User: The target is a death-on-curing family toxin from a type II toxin-antitoxin system of Alphaproteobacteria.

Target sequence: MQERLSRVVEEVTEPIWLSDKEAVAINAPALTLFGGREGGVRDETLFQAALARPLNKWHYEEQRPDIFELAAAYAFALCKGHVFHDGNKRTSHAVAAIFLEMNGWSHEADESEVVHTMIGVADGSIKETALAAWFRKTSKKA

Starting minibinder: MNKEEKRRLLYIMVVLGRLEEYKEEGKLTEEQAKREEKLKKELEKLKKKKDFKKLYEKLQKLLNEAYEEIRKAQQ

Structure prediction before any mutation:
């Protein structure tokens, strides 16, 4: 007797990634909107490593990350790395939010919640997994 | 415009910029075209806010300058 099991092959679509050029381009606008001094990349090596983190998670982690884990990887790595001269919290959050928007998710959170969350990332009180949970809670399918 | 609206404006401008690139390259999917339409409608709502035009022009100039510098660096 032959067992008839249908195999379900689920296609997982690779996310649209922000380029390093786009991530740099967001810094000056973010400073303009929320105040700050002269920006730009402070440490190119740390910047490139931070941008590689979400791609590495997608391609090499045993369990495929969801989109919010990837957004958190962007924001956490850029912020903790202090990769810009100024606007690290604001720019890292904006990069992750724009990544979510490019991939069909609208990220909406109060200004005070954004500030508290990113201060917590910067001072170490909010870990990457908690940041992912926050993005998951604060995003809606667009 | 409050800070949340300013964030939203920046996000919309960057995403629409990427979608325009896809369109110019012949890569825009039907889903992305629908996304573009929704973002443009949201942008129209933001246009009604005080000081929108001045802020939009400032942000567009900054983004254009950054993209131009990147383009020159790649040549």

How does this design sit?

Expert: Every structure and change in binding here is predicted, not measured. The binder has three helices. The first crosses the target's nonpolar Pro29, Leu33, Ile98 and Met102, while its arginines pair with target Glu22, Glu101 and Glu111. The third follows the target helix from Lys21 to Leu33, and the second reaches Glu101 and Ala142.

User: With that as the reference, take a candidate with asparagine in place of Arg7, glutamine in place of Arg8 and isoleucine in place of Ala66. The arginines form salt bridges with target Glu111 and Glu101, respectively, and Ala66 meets Ala25.

Expert: Computed binding goes down sharply. The candidate has no reliable placement, so its contacts are unknown. Removing both charge pairs together may be responsible.

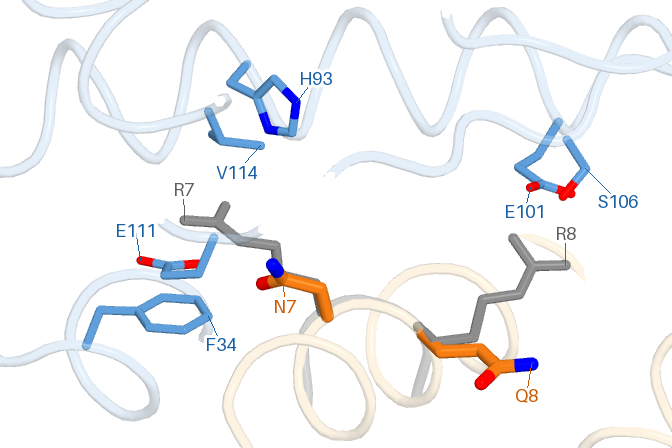
Asparagine 7 and glutamine 8 (orange) are overlaid on the earlier pose with the old side chains (gray), near target Phe34, Glu101 and Glu111 (blue). The close-ups each come from a single predicted structure, whose polar contacts are dashed; the text goes by what most predictions agree on, which may be fewer bonds.

User: What about histidine in place of Glu4, asparagine in place of Arg18 and asparagine in place of Leu62? Glu4 hydrogen-bonds to the target's Glu111 backbone, Arg18 engages Glu22 and the Trp17 backbone, and Leu62 touches Ala28, Pro29 and Thr32.

Expert: This is expected to be a much weaker binder. His4 loses contact, while Asn62 hydrogen-bonds to Thr32. Asn18 hydrogen-bonds to Glu22, but its short, neutral side chain gives up the salt bridge and the Trp17 bond, a plausible cost.

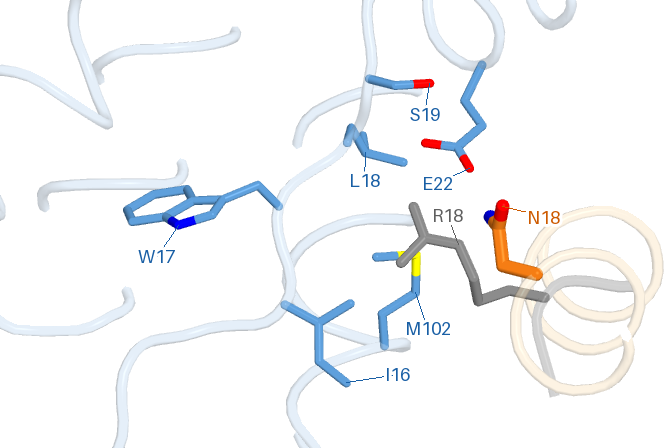
Asparagine replaces Arg18 near target Trp17, Glu22 and Met102.

User: And phenylalanine in place of Leu10, tyrosine in place of Arg18 and glutamate in place of Gln74? Leu10 rests against target Pro29 and Leu33, Arg18 pairs with Glu22, and Gln74 touches Lys21.

Expert: Predicted affinity is far lower. Phe10 also reaches Ile26 and Ala30, Tyr18 lies against Ile16, Glu22 and Met102, and Glu74 loses contact. The extra nonpolar contact apparently cannot replace the arginine's polar bonds.

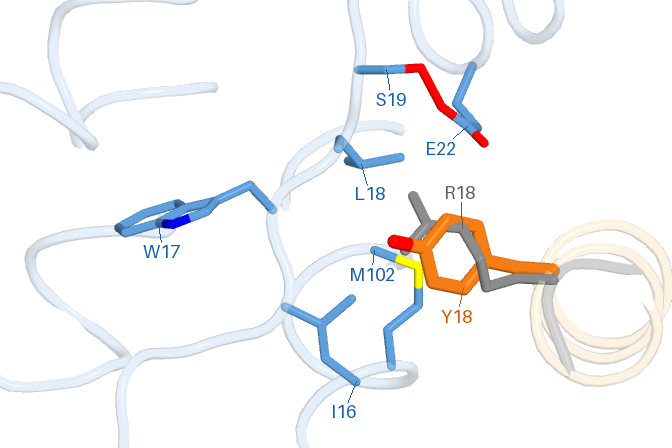
Tyrosine replaces Arg18 near target Ile16, Glu22 and Met102.

User: How about arginine in place of Lys38, which grazes target Ala142, and glutamine in place of Leu62, which lies against Ala28, Pro29 and Thr32?

Expert: The pair is predicted to boost binding and becomes the reference. Arg38 hydrogen-bonds to the Ala142 backbone, Gln62 bonds to Thr32 while still touching Ala28 and Pro29, and binder Glu21 now pairs with target Lys21. These polar links may help, although Asn62 makes the same Thr32 bond in a poorly faring candidate.

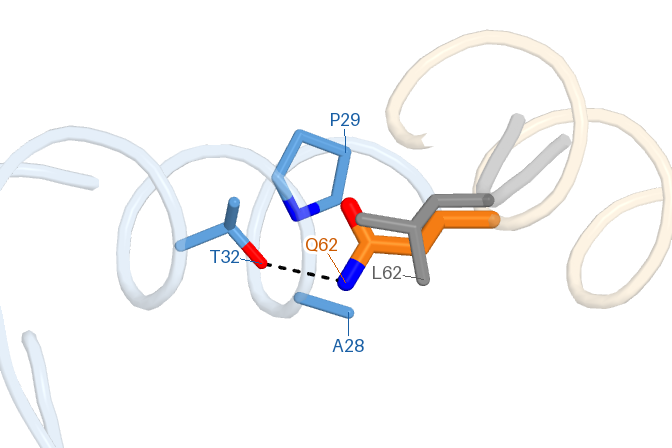
Glutamine replaces Leu62 beside target Ala28, Pro29 and Thr32.

User: Suppose tyrosine goes in place of each of Glu4, Arg8 and Leu10. In that order, they contact the target's Glu111 backbone, Glu101, and Pro29 with Leu33.

Expert: That is predicted to be very damaging. Tyr10 hydrogen-bonds to the Ile26 backbone, but Tyr4 and Tyr8 only skim the surface. The lost polar links may matter, or a ring at position 10 may be too bulky.

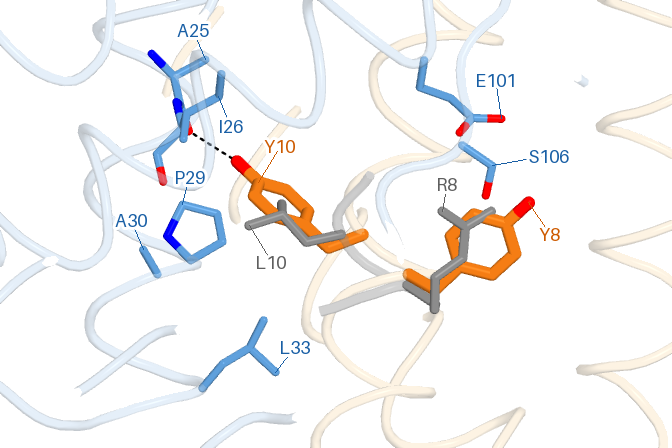
Tyrosines replace Leu10 and Arg8 near target Ile26, Pro29, Leu33 and Glu101.

User: Consider aspartate in place of Tyr11, with glutamate in place of both Leu39 and Leu63. Tyr11 covers target Ala94, Ala97 and Ile98, Leu39 brushes Glu101, and Leu63 meets Ala25 and Pro29.

Expert: Computed binding drops steeply. Asp11 keeps only Ile98, Glu63 only Ala25, and Glu39 nothing steady. Putting charges against nonpolar patches probably costs water contacts that the target cannot replace.

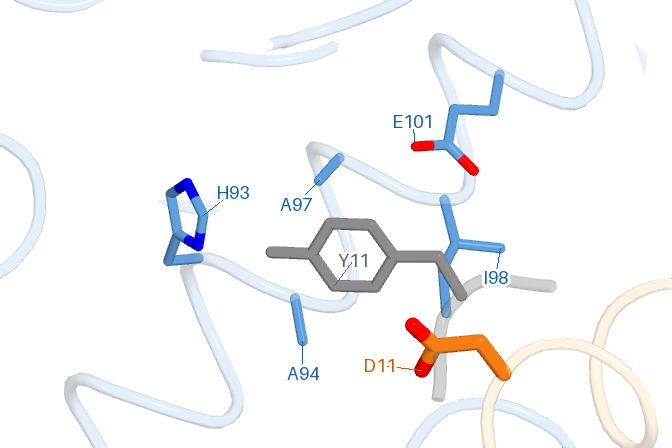
Aspartate replaces Tyr11 near target Ala94, Ala97 and Ile98.

User: What of phenylalanine in place of Tyr11, arginine in place of Lys58 and lysine in place of Tyr67? Tyr11 covers that same target patch, Lys58 touches Thr32, and Tyr67 touches Lys21 and Ala25.

Expert: These are predicted to be tolerated, with no gain, so the reference stays. Phe11 and Arg58 keep the old contacts, while Lys67 makes none consistently. Position 11 seems to need its ring more than its hydroxyl.

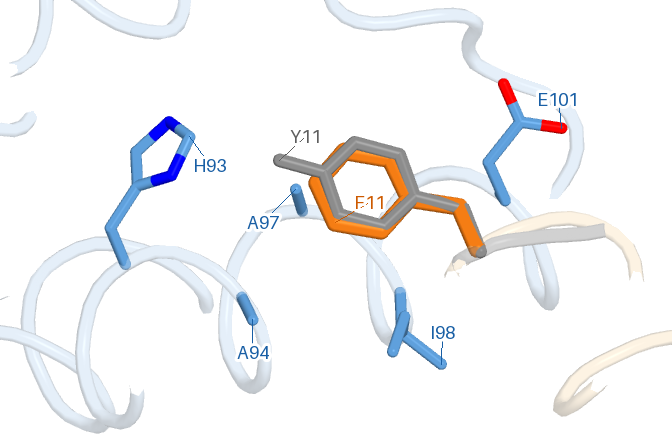
Phenylalanine replaces Tyr11 beside target Ala94, Ala97 and Ile98.

User: And glycine in place of Leu59, which contacts target Pro29, Thr32 and Leu33, with histidine in place of Tyr67, which contacts Lys21 and Ala25?

Expert: Predicted affinity is lower. Gly59 loses contact, and His67 retains only Lys21. Since lysine at 67 appears acceptable, glycine is the likelier cause: it removes a nonpolar side chain and tends to loosen helices.

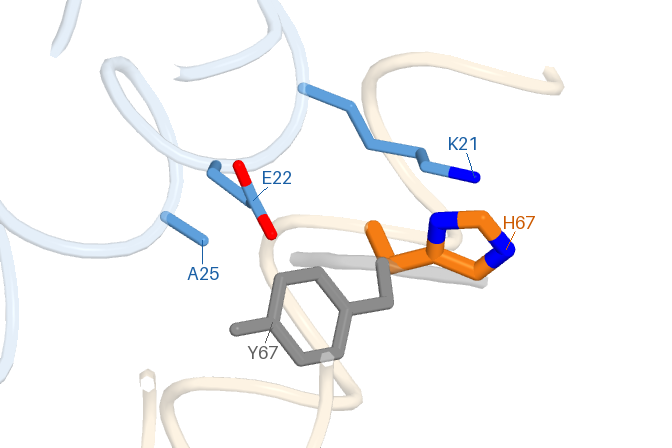
Histidine replaces Tyr67 near target Lys21, Glu22 and Ala25.

User: Take histidine in place of Lys6, lysine in place of Arg18 and arginine in place of Tyr22. Lys6 touches target Leu33, Arg18 bonds to Glu22 and Trp17, and Tyr22 brushes Ile16.

Expert: The set is predicted to diminish binding. His6 keeps Leu33, and Arg22 rests on Ile16. Lys18 preserves the Glu22 salt bridge but not the Trp17 backbone bond, suggesting that arginine's branched tip offers more than charge.

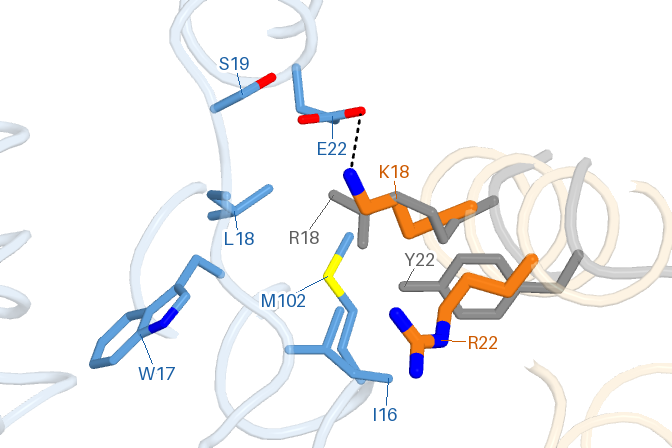
Lysine replaces Arg18 and arginine replaces Tyr22 near target Ile16, Trp17 and Glu22.

User: What about glutamate in place of Arg18, lysine in place of Glu21 and isoleucine in place of Arg38? They currently engage target Glu22, Lys21 and the Ala142 backbone, respectively.

Expert: Computed binding falls a long way. Glu18 faces the target's Glu22 and probably repels it, even though the binder's new Lys21 pairs with that residue. Ile38 no longer holds Ala142.

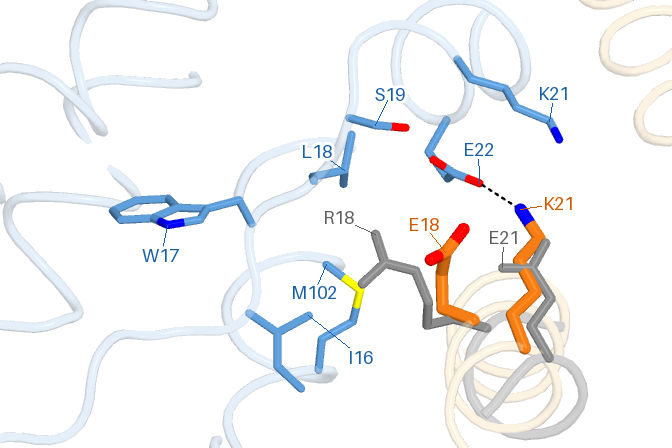
Glutamate replaces Arg18 and lysine replaces Glu21 near target Lys21 and Glu22.

User: Now lysine in place of Glu21, arginine in place of Gln32 and leucine in place of Ala66? Glu21 pairs with target Lys21, Gln32 skims Ile16, and Ala66 meets Ala25.

Expert: Predicted affinity is about the same, leaving the reference unchanged. Binder Lys21 has no lasting partner, Arg32 still skims Ile16, and Leu66 touches target Lys21 and Glu22 as binder Tyr67 and Ile70 lose contacts. The Glu21 salt bridge looks dispensable.

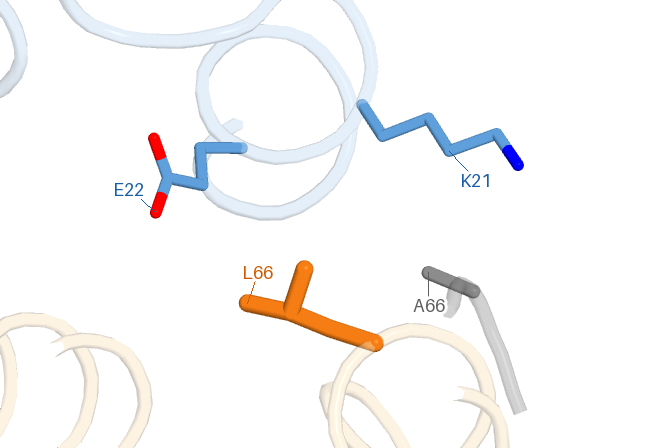
Leucine replaces Ala66 near target Lys21 and Glu22, with the old binder overlaid on the new pose.

User: How does serine in place of Val14 fare, with phenylalanine in place of Leu63? Val14 touches target Ile98, and Leu63 touches Ala25 and Pro29.

Expert: Computed binding hardly moves, and neither is kept. Ser14 still meets Ile98, and Phe63 meets Pro29, which may preserve enough of the fit.

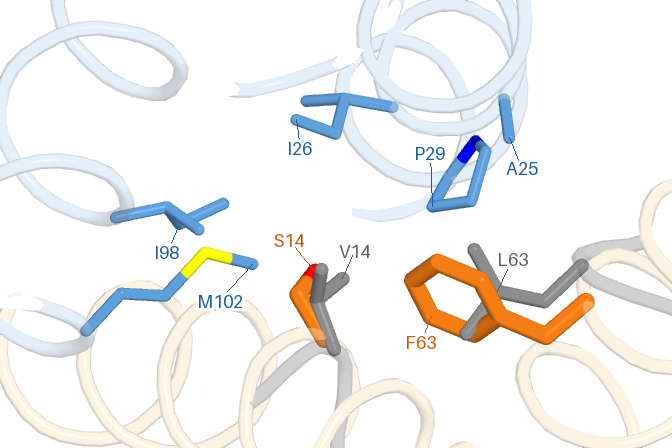
Serine replaces Val14 and phenylalanine replaces Leu63 near target Ile98, Ala25 and Pro29.

User: Consider phenylalanine in place of Leu19, methionine in place of Gln32 and tyrosine in place of Ile70. Leu19 has no regular partner, Gln32 skims target Ile16, and Ile70 touches Lys21 and Val24.

Expert: This is expected to be a stronger binder, and it becomes the reference. Phe19 brushes Ile16 and Met102, Met32 settles against Ile16, and Tyr70 lies along Lys21 and hydrogen-bonds to Asp20. Binder Arg35 also shifts to the Met102 backbone. Both the added nonpolar cover and the Asp20 bond could contribute.

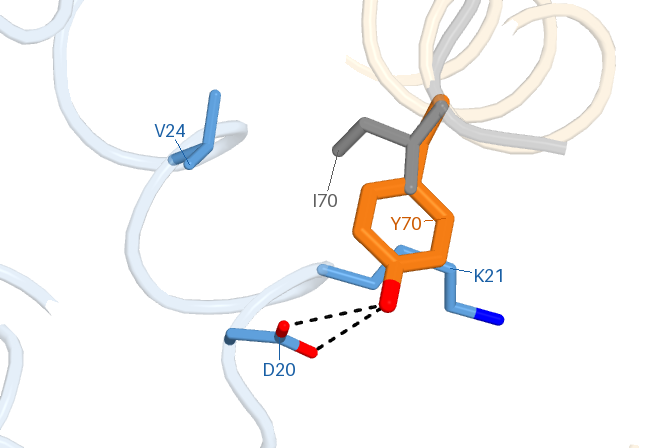
Tyrosine replaces Ile70 near target Asp20, Lys21 and Val24.

User: What about lysine in place of Glu4 and phenylalanine in place of Arg7? Glu4 sits near the target's like-charged Asp110 and bonds to the Glu111 backbone. Arg7 engages Glu111, His93, Phe34 and Val114, close to positive Arg90.

Expert: The pair is predicted to be tolerated, without displacing the reference. Lys4 forms a salt bridge with Asp110, and Phe7 contacts Ala30, Leu33, Phe34, Arg90 and Glu111. New packing and less repulsion may offset the lost bonds.

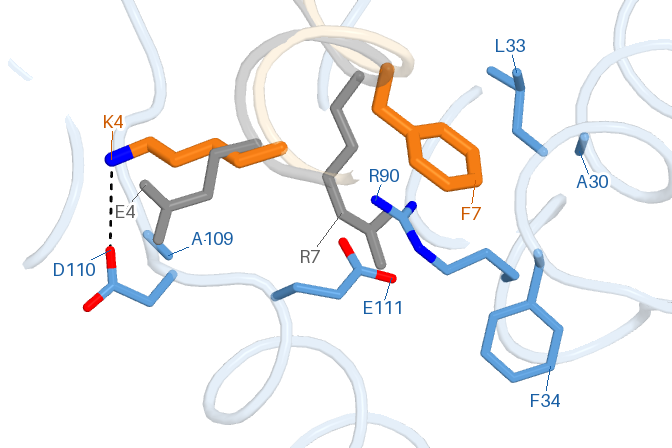
Phenylalanine replaces Arg7 and lysine replaces Glu4 near target Leu33, Phe34, Asp110 and Glu111.

User: And asparagine in place of Arg8, which pairs with target Glu101, plus arginine in place of Leu39, which rests against it?

Expert: Predicted affinity stays level, so the reference stands. Asn8 loses contact, but Arg39 takes over the salt bridge, suggesting that either helix can supply the charge.

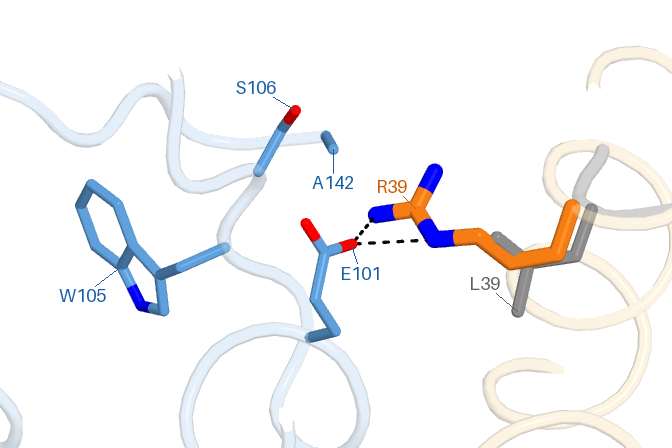
Arginine replaces Leu39 near target Glu101, Trp105 and Ala142.

User: Suppose glutamine goes in place of Met32, which touches target Ile16, and lysine in place of Arg38, which bonds to the Ala142 backbone.

Expert: Computed binding is essentially unchanged, and the reference is retained. Both restored residues only graze their partners, while binder Arg35 pairs with Glu101 again. The earlier predicted gains may therefore owe more to Gln62 and to Phe19 or Tyr70, though none is tried alone.

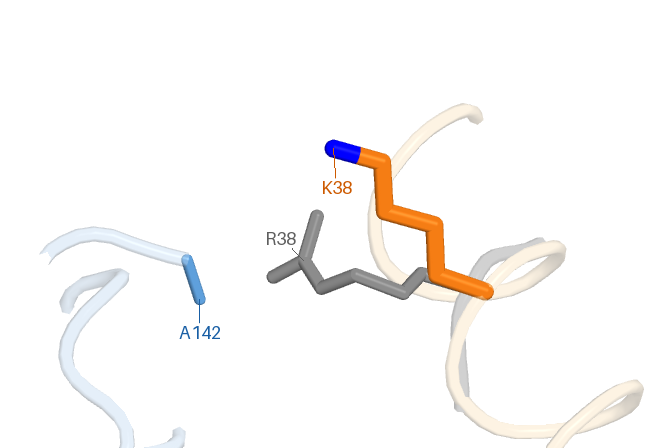
Lysine replaces Arg38 beside target Ala142.

User: Which design is best overall?

Expert: The one carrying Phe19, Met32, Arg38, Gln62 and Tyr70. Its modelled interface is confident, and its predicted affinity is far higher than the starting design's.

Final sequence: MNKEEKRRLLYIMVVLGRFEEYKEEGKLTEEMAKREERLKKELEKLKKKKDFKKLYEKLQKQLNEAYEEYRKAQQ

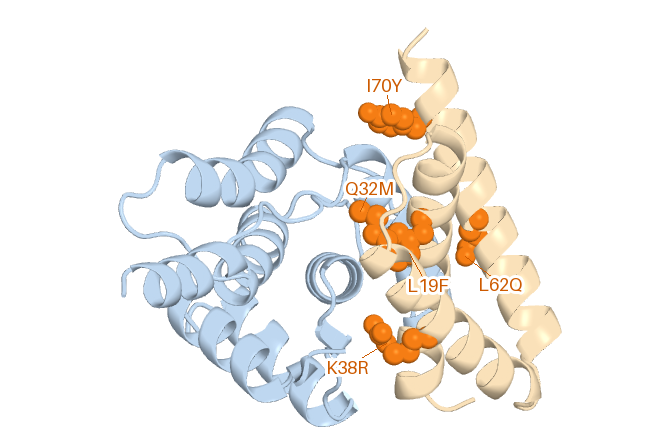
The final complex shows the target in pale blue, the binder in pale orange and the substituted side chains as orange spheres.

User: What does this target want from a binder?

Expert: The predictions favor a nonpolar center: leucines at binder positions 10 and 59 against target Pro29 and Leu33, an aromatic ring at 11 over Ala94, Ala97 and Ile98, and a hydrophobic residue at 63. Around it, they favor arginine at 18 for Glu22 and Trp17, a positive charge near Glu101, and arginine or phenylalanine at 7. Glutamine at 62 for Thr32, tyrosine at 70 for Asp20 and phenylalanine at 19 accompany the predicted gains.

They argue against replacing Arg18, acids on the nonpolar patches, glycine at 59, rings at 10, and neutral polar residues at both 7 and 8. Because the substitutions come in groups, each preference is an inference.